How does an antibody grip a surface where acidic and basic side chains crowd together beside a patch of proline and phenylalanine rings? It needs well-placed charges for the first part and close nonpolar contact for the second. That is the problem posed by this site on an antibiotic biosynthesis monooxygenase from Emticicia.

The target sequence, possibly one domain of the protein, is: MKIFLLLTGLLCFQQLAFSQNKVLEIVTIEIKEGTNKDFEDAITKAKAVISKAKGFISYEAKHCIEQENKYVFLIYWESVEAHMKGFRESDLYKEYRSFLAPFFKTPPVVQHFN

The starting antibody Fv is: VH: QVQLLESGAELARPGASVKLSCKASGYTFTRYAMQWVRQRPGQGLEWIGAIFLPIRRTRYSQKFKGKATLTADTSSSTASMQLSSLASEDSAVYYCAREGMALDYWGQGTSVTVSS VL: DIQMTQSPSSLSASLGGKVTITCKANQDIYDELAWYQHKPGKGPRLLIYYASKLESGISSRFSGSGSGRDYSFSISNLEPEDAATYYCLQYAVLPYTFGGGTKLEIK

The two are predicted to dock like this:
């Protein structure tokens, strides 16, 4: 009887289903020329602020290999509402923005993925 | 409660310099940017520049580079703007504003009059 | 630099009426737009931020909408104290830029 293998497969499916409910925010950023080091230092401080936000999960910043002044932020949230209502309307966002806004060359592009 | 108290009116001759101050209270001064905006008589609002206190950086509108110099004194929670080489077109009301959600708190304005 | 075109430059309206003011950016600003009320002798007052969010303590007679490049601001049930000049501001990227302003008179 192969009942044991079926139960194992069902438990894996339930764990995968629970792990798939978070939302990815991708922020595409172009920065002013010659500011990369200072921007990366500012990212470290900004990360400490956003990590206090309710519904925040994780944060990565990546530097584009082909375009020296281009970065992407990969930010996981429990929901779009946690980002757009919880964080973007909070005092934490005010501080977070103050670290980063001086570096923007163009308006950042913000998109959400599930 | 957030308050921004700007210095008093200035009368200046052409070619002089003036220093405007903006004393902040009711919030952690070093956690927010301070912005500066002017309004010439009969004109709209113009952005001058900002001091981003969390990273200790200044940014200026191209029009005001060399005209305005922004500083801050964290011990007194005071932001300042020096205007140099004053001319008649510099006559305006000058505002400081804190950046929170947009520019959320403003001073009452400082009138600068440049006359011969 | 982002240019903000605000319309109209002035308007008159009756008590209890409704007015709408528009701002158009020359590129996308991703809802980083605010609306201000400015009266002589006072600093501007923030009414709306993030295109549509009402600032704390501001009457719900004020509203904002729009996205991308095109934004609108409305005042319903006009009161005498609404006589002022109104400005939009884009704060998406430096230099921050204001619209040209709209002077509202109440008849």
């Amino acid at each position: 009887m192969k009942i044991f293998l079926l139960l194992t497969g069902l438990l894996c499916f339930q764990q995968l289903a629970f792990s798939q409910n978070k939302v990815l925010e991708i922020v595409t950023i172009e920065i002013k020329e010659g500011t990369n080091k200072d921007f990366e230092d500012a990212i470290t401080k900004a990360k400490a602020v956003i990590s206090k936000a309710k519904g925040f999960i994780s944060y990565e910043a990546k530097h584009c290999i082909e375009q020296e002044n281009k970065y992407v932020f990969l930010i996981y949230w429990e929901s779009v509402e946690a980002h757009m209502k919880g964080f973007r309307e909070s005092d934490l966002y005010k501080e977070y923005r103050s670290f980063l806004a001086p570096f923007f060359k163009t308006p950042p592009v913000v998109q959400h993925f599930n | 409660q957030v308050q921004l108290l700007e210095s008093g009116a200035e009368l200046a001759r052409p070619g002089a310099s003036v220093k405007l101050s903006c004393k902040a209270s009711g919030y952690t001064f070093t956690r927010y940017a301070m912005q500066w905006v002017r309004q010439r008589p009969g004109q709209g609002l113009e952005w001058i520049g900002a001091i981003f206190l969390p990273i200790r950086r200044t940014r200026y509108s191209q029009k005001f580079k060399g005209k305005a110099t922004l500083t801050a004194d964290t011990s007194s929670s005071t932001a300042s703007m020096q205007l140099s080489s004053l001319a008649s077109e510099d006559s305006a009301v000058y505002y400081c504003a804190r950046e929170g959600m947009a520019l959320d708190y403003w001073g009452q304005g400082t009138s600068v009059t440049v006359s011969s | 630099d982002i240019q903000m075109t605000q319309s109209p430059s002035s308007l008159s309206a009756s008590l209890g009426g409704k007015v709408t003011i528009t701002c158009k950016a020359n590129q996308d600003i991703y809802d980083e737009l605010a609306w201000y009320q400015h009266k002589p002798g006072k600093g501007p007052r923030l009414l709306i931020y993030y295109a549509s969010k009402l600032e704390s303590g501001i009457s719900s007679r004020f509203s904002g909408s729009g996205s991308g490049r095109d934004y609108s601001f409305s005042i319903s049930n006009l009161e005498p104290e609404d006589a002022a000049t109104y400005y939009c501001l884009q704060y998406a990227v430096l230099p921050y830029t204001f619209g040209g302003g709209t002077k509202l008179e109440i008849k």

All structures are computed, and binding effects are judged from those modelled interfaces rather than measured. H: and L: mark the binder's heavy and light chains, target residues have no prefix, and numbering is sequential along each chain.

Is predicted binding impaired by H:Met101Ile, which replaces a CDR-H3 methionine lying against Glu89, Ser90, Tyr93 and Lys94?

Not at all; it is greatly enhanced, and this becomes the best design so far. Isoleucine keeps the contacts with Glu89 and Lys94, while L:Glu32 loses a hydrogen bond to Tyr93. The contacts do not explain the gain, though a stiffer, branched side chain may cost less to hold in place.

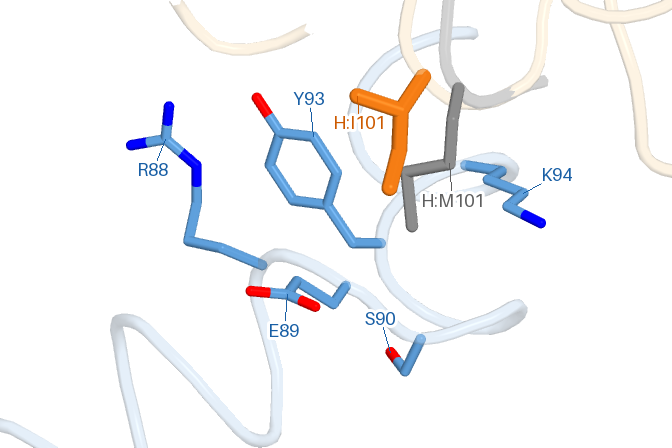
H:Met101Ile is shown with the old side chain gray, the new one orange, and target residues including Glu89, Tyr93 and Lys94 blue. These views use one predicted model apiece and draw its polar contacts as dashes; the description keeps to bonds found in a majority of the models.

H:Ile101 touches Glu89 and Lys94, and L:Tyr30 in CDR-L1 rests on Pro107 and Val109. Does the H:Ile101Val/L:Tyr30Phe variant lose affinity?

Yes, much predicted affinity is lost. Valine meets Tyr93 and Lys94 but leaves Glu89, phenylalanine keeps the tyrosine's partners, and L:Glu32 gains a salt bridge to Arg97. Either the shorter side chain or the missing hydroxyl could be responsible, and neither substitution is kept.

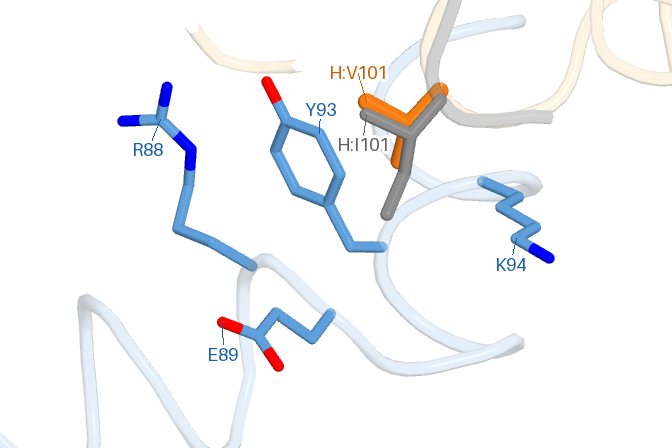
H:Ile101Val is shown with Arg88, Glu89, Tyr93 and Lys94.

H:Arg98 in CDR-H3 sits near the similarly charged Lys94, and L:Leu94 in CDR-L3 grazes Ala101 and Pro102. May I ask whether H:Arg98Thr/L:Leu94Phe reduces the binder's hold?

Yes, the modelled hold is reduced, and the pair is dropped. Threonine has no lasting target contact, while phenylalanine leans on Ala101. Any relief from charge repulsion seems outweighed, perhaps because arginine supports its loop or the new ring fits awkwardly.

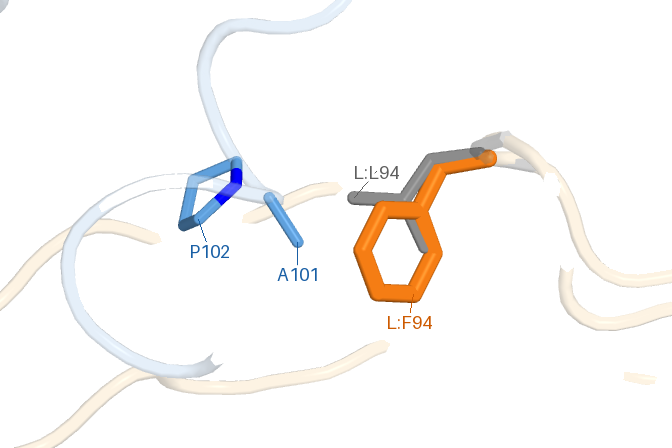
L:Leu94Phe is shown with Ala101 and Pro102.

H:Phe52 in CDR-H2 covers Ser98 and Pro102, and L:Glu32 in CDR-L1 forms a salt bridge with Arg88. If you tried H:Phe52Asn/L:Glu32Ile, what would you anticipate?

A steep decline in predicted binding, so the best design so far stands. The variant cannot be placed reliably on the target, leaving its contacts unknown. Removing an aromatic face and a charge pair together plausibly weakens both parts of the interface.

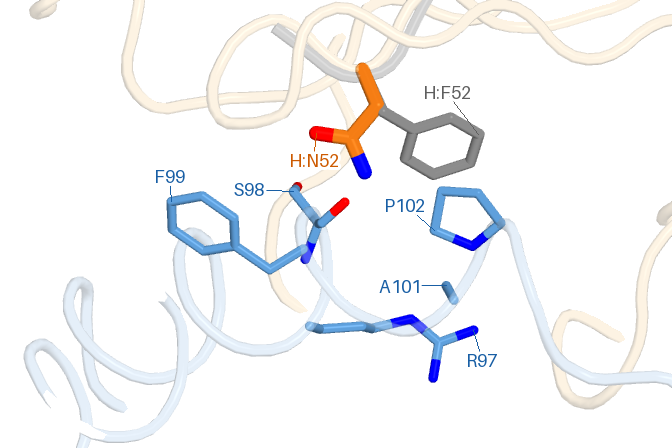
H:Phe52Asn is overlaid on the earlier design's pose, near Ser98 and Pro102.

H:Arg31 in CDR-H1 touches Glu95, while L:Tyr50 in CDR-L2 lies against Arg88 and hydrogen-bonds to its side chain and backbone. Can you say whether H:Arg31Lys/L:Tyr50Phe raises binding?

It doesn't; predicted binding is about flat, and the pair is not adopted. Lysine still touches Glu95. Phenylalanine gives up the hydrogen bonds but contacts Arg88 and Tyr93, and a new salt bridge from L:Glu32 to Arg97 may help compensate.

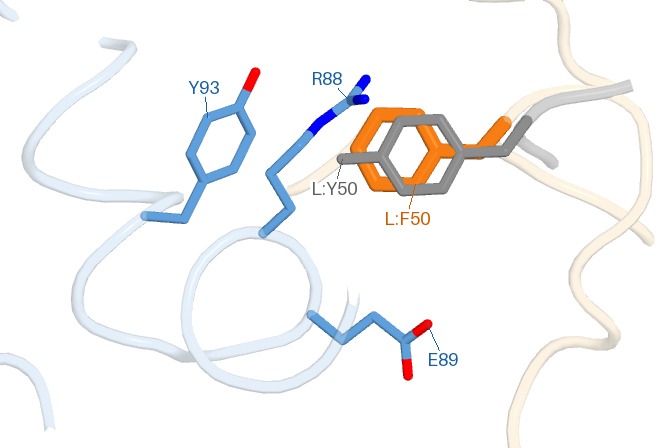
L:Tyr50Phe is shown with Arg88, Glu89 and Tyr93.

H:Pro54 in CDR-H2 nestles against Glu95, Ser98 and Phe99. Does the H:Pro54Ser variant bind more tightly than the best design so far?

No, it is predicted to bind far less tightly, and proline stays. No dependable bound arrangement emerges. Proline restricts the backbone, and with the surrounding residues as they are here, the loop may rely on that restraint.

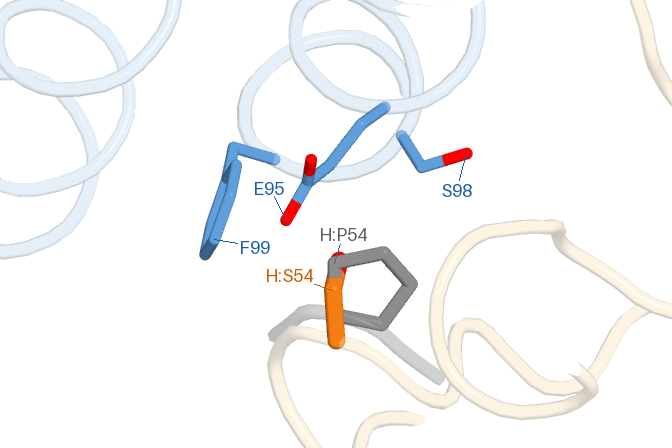
H:Pro54Ser is overlaid on the earlier design's pose, with Glu95, Ser98 and Phe99.

Is binding impaired by H:Phe52Leu/L:Tyr50Ala, which replaces the ring over Ser98 and Pro102 and the tyrosine hydrogen-bonded to Arg88?

Yes, the prediction is that it is severely impaired, and both rings stay. Leucine retains only Pro102, alanine makes no sustained contact, and H:Arg59 stops resting against Pro102. Lost aromatic surface is a likely cause, though the two positions' shares cannot be separated.

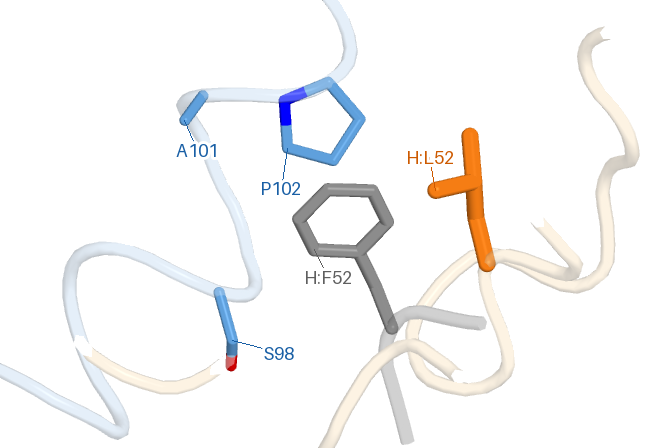
H:Phe52Leu is shown with Ser98, Ala101 and Pro102.

H:Gly100 and H:Asp104, both in CDR-H3, only brush Lys94. Does the H:Gly100Val/H:Asp104Gly variant lose affinity?

Yes, computed affinity falls sharply, and the variant is set aside. Neither new residue engages the target steadily. H:Glu99 now touches Lys94 but loses its salt bridge to Arg97, and H:Ile101 leaves Glu89. This suggests a reshaped loop: residues with little contact of their own can position their neighbours.

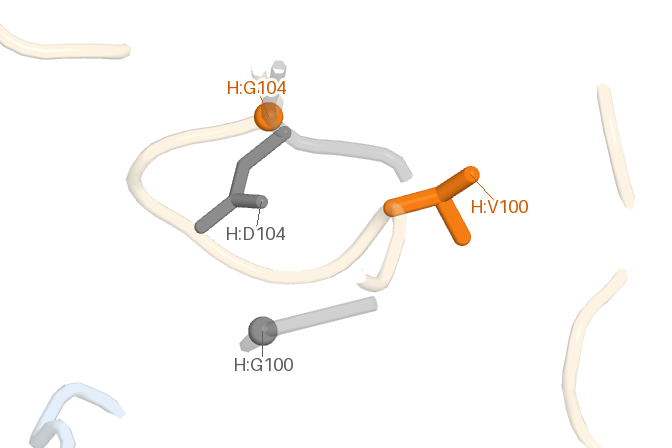
H:Gly100Val/H:Asp104Gly is shown with the old binder overlaid on the new pose and no target residue near enough to draw.

H:Arg31 meets Glu95, and L:Tyr30 meets Pro107 and Val109. If you don't mind my asking, does H:Arg31Asp/L:Tyr30Phe loosen the hold?

Yes, the expected hold is much weaker, with no trustworthy placement, and neither change is kept. Aspartate may be repelled by Glu95. However, L:Tyr30Phe also appears in an earlier poor variant, so charge need not be the whole explanation.

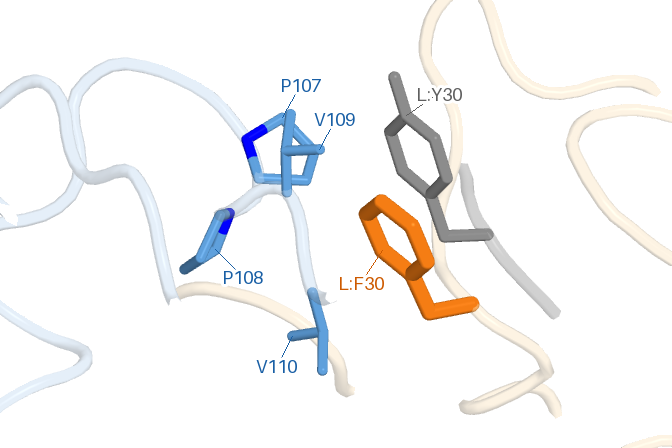
L:Tyr30Phe is shown with Pro107, Pro108, Val109 and Val110.

With H:Arg31 against Glu95 and L:Ala92 of CDR-L3 against Pro107, what would you expect from H:Arg31Tyr/L:Ala92Glu?

A large decline in modelled binding, so this pair is also discarded. The complex is too uncertain for contacts to be read. Glutamate may be too large and polar for a spot against proline, and tyrosine removes a positive charge near Glu95.

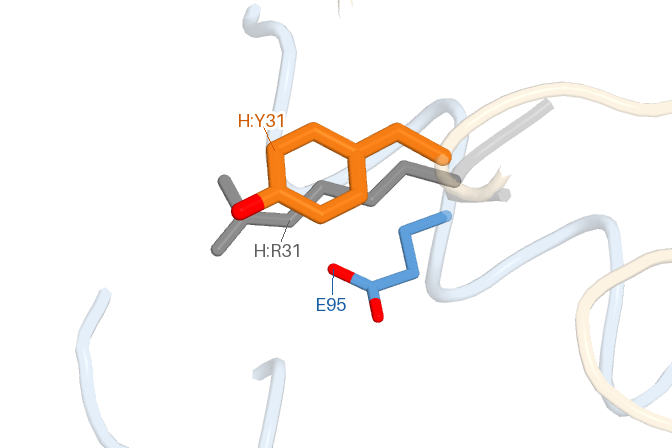
H:Arg31Tyr is overlaid on the earlier design's pose, beside Glu95.

Can you say whether H:Arg31Lys/H:Phe52Tyr raises binding, given that the arginine touches Glu95 and the phenylalanine touches Ser98 and Pro102?

It does in the prediction, making this the best design so far. Both new residues keep those partners, while L:Val93 gains contact with Lys105 and H:Arg57 loses some with Asp38. Lysine's earlier appearance in a neutral pair hints that tyrosine helps, but no variant isolates it, and no new hydrogen bond explains the gain.

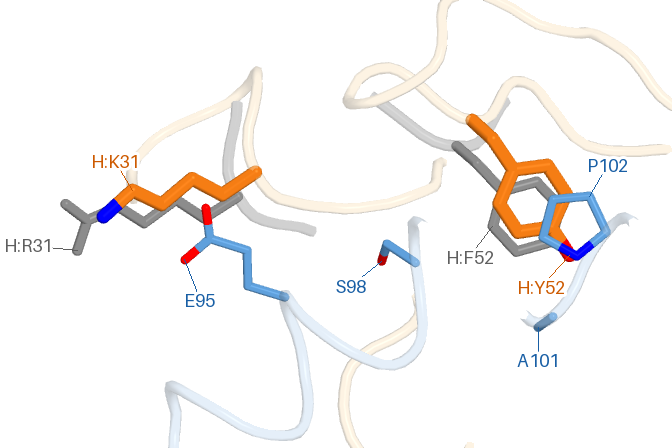
H:Arg31Lys/H:Phe52Tyr is shown with Glu95, Ser98, Ala101 and Pro102.

H:Pro54 now rests on Ser98 and Phe99, while H:Ala102 in CDR-H3 has no regular target partner. Does H:Pro54Ser/H:Ala102Gly bind more tightly than the best design so far?

Yes, it is predicted to bind more tightly, and both substitutions are carried forward. Serine hydrogen-bonds to the side chain and backbone of Ser98 and still touches Phe99. H:Asp104 gains a salt bridge to Lys94, while L:Ile2 leaves Pro107. Since the same serine fares badly alone in the earlier design, its value apparently depends on context, whether H:Gly102, H:Tyr52 or H:Lys31.

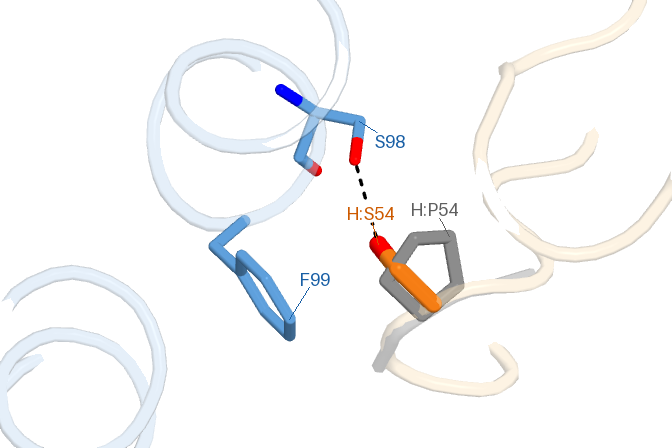
H:Pro54Ser is shown with Ser98 and Phe99.

Is binding impaired by H:Lys31Glu/H:Ser54Ala, which replaces the lysine against Glu95 and the serine that bonds to Ser98 and touches Phe99?

Yes, computed binding is heavily impaired, and the pair is rejected. Glutamate brings its negative charge up against Glu95, and alanine keeps Phe99 but loses the bonds to Ser98. Both effects probably hurt, despite a new hydrogen bond from H:Tyr32 to Asp91.

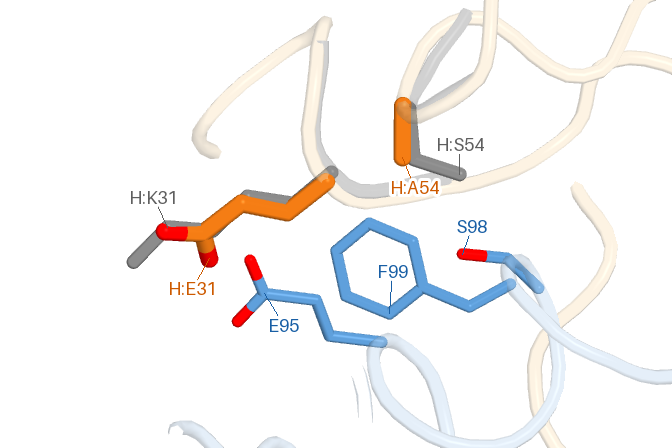
H:Lys31Glu/H:Ser54Ala is shown with Glu95, Ser98 and Phe99.

H:Ser54 engages Ser98 and Phe99, while L:Val93 in CDR-L3 fits along Phe104, Lys105, Thr106 and Pro107. Does the H:Ser54Phe/L:Val93His variant lose affinity?

Yes, predicted affinity drops greatly, so serine and valine remain. Phenylalanine touches Ser98 and Phe99 without hydrogen bonding, histidine keeps only Pro107, and the salt bridge from H:Asp104 to Lys94 disappears. The larger rings may shift the binder out of its close fit.

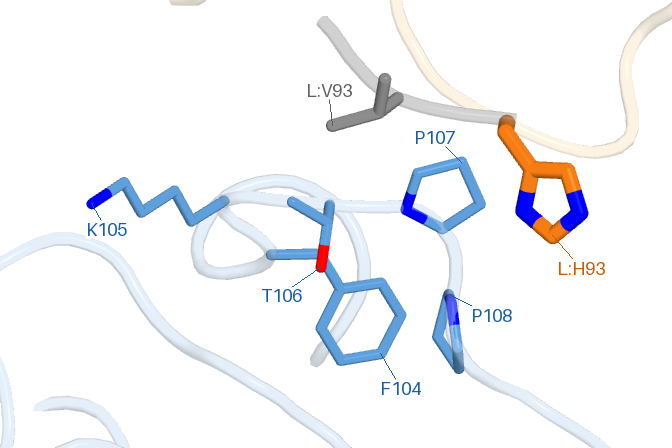
L:Val93His is shown with the target stretch from Phe104 to Pro108.

H:Tyr32 in CDR-H1 lies against Lys94, and the framework residue L:Tyr49 just skims Glu89. Might I ask whether H:Tyr32Thr/L:Tyr49Trp reduces the hold?

Yes, the modelled hold is reduced, and both tyrosines stay. Tryptophan settles against Glu89, but threonine leaves Lys94 and scarcely reaches Ser98. L:Tyr50 also loses its hydrogen bonds to Arg88, possibly disturbed by its bulkier neighbour.

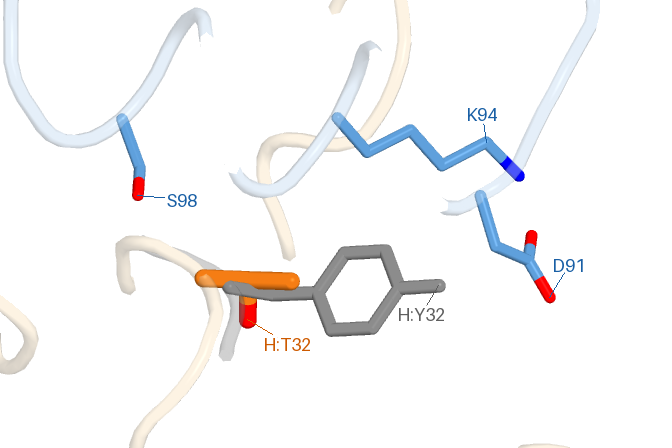
H:Tyr32Thr is shown with Asp91, Lys94 and Ser98.

If you tried H:Ser54Arg, replacing the serine that hydrogen-bonds to Ser98 and touches Phe99, what would you anticipate?

Essentially no change in predicted binding, so serine is retained. Arginine keeps Phe99 and trades the Ser98 bonds for a salt bridge to Glu95, apparently an even exchange.

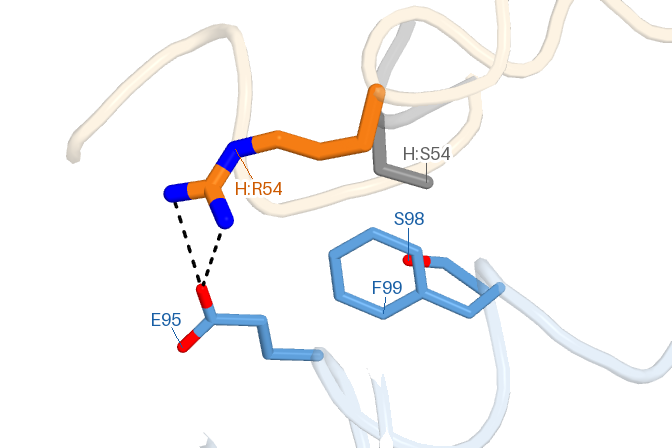
H:Ser54Arg is shown with Glu95, Ser98 and Phe99.

The best design overall is predicted to bind far better than the start and carries H:Arg31Lys/H:Phe52Tyr/H:Pro54Ser/H:Met101Ile/H:Ala102Gly, with the light chain unchanged: VH: QVQLLESGAELARPGASVKLSCKASGYTFTKYAMQWVRQRPGQGLEWIGAIYLSIRRTRYSQKFKGKATLTADTSSSTASMQLSSLASEDSAVYYCAREGIGLDYWGQGTSVTVSS VL: DIQMTQSPSSLSASLGGKVTITCKANQDIYDELAWYQHKPGKGPRLLIYYASKLESGISSRFSGSGSGRDYSFSISNLEPEDAATYYCLQYAVLPYTFGGGTKLEIK

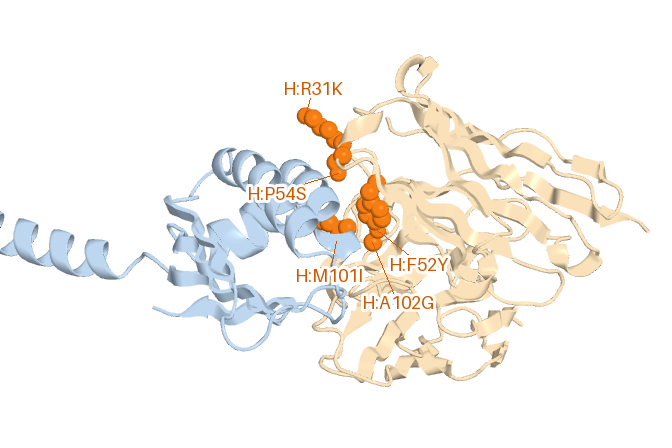
The final complex has the target pale blue, the binder pale orange, and side chains that differ from the start as orange spheres.

What, then, does this target want from a binder?

Along the charged stretch, the predictions favor H:Ile101 against Glu89, Tyr93 and Lys94, the one gain traced to a single substitution. Around it they favor complementary charges: L:Glu32 for Arg88, L:Lys53 for Glu89, H:Asp104 for Lys94, H:Glu99 for Arg97, and a basic residue at H:31 near Glu95. H:Tyr32 and L:Tyr50 lay rings against Lys94 and Arg88.

On the nonpolar patch, the favored design has an aromatic ring at H:52 over Pro102, H:Ile55 against Phe99 and Phe103, and L:Tyr30 with compact L:Ala92 and L:Val93 around Pro107. H:Arg57 adds a salt bridge to Asp38. At H:54, serine or arginine supplies a useful polar link, at least alongside H:Lys31, H:Tyr52 and H:Gly102.

The predictions argue against acids at H:31, losing the ring at H:52, bulky polar residues at L:92 or L:93, and changes that disturb CDR-H3's salt bridges, though each warning rests on paired substitutions.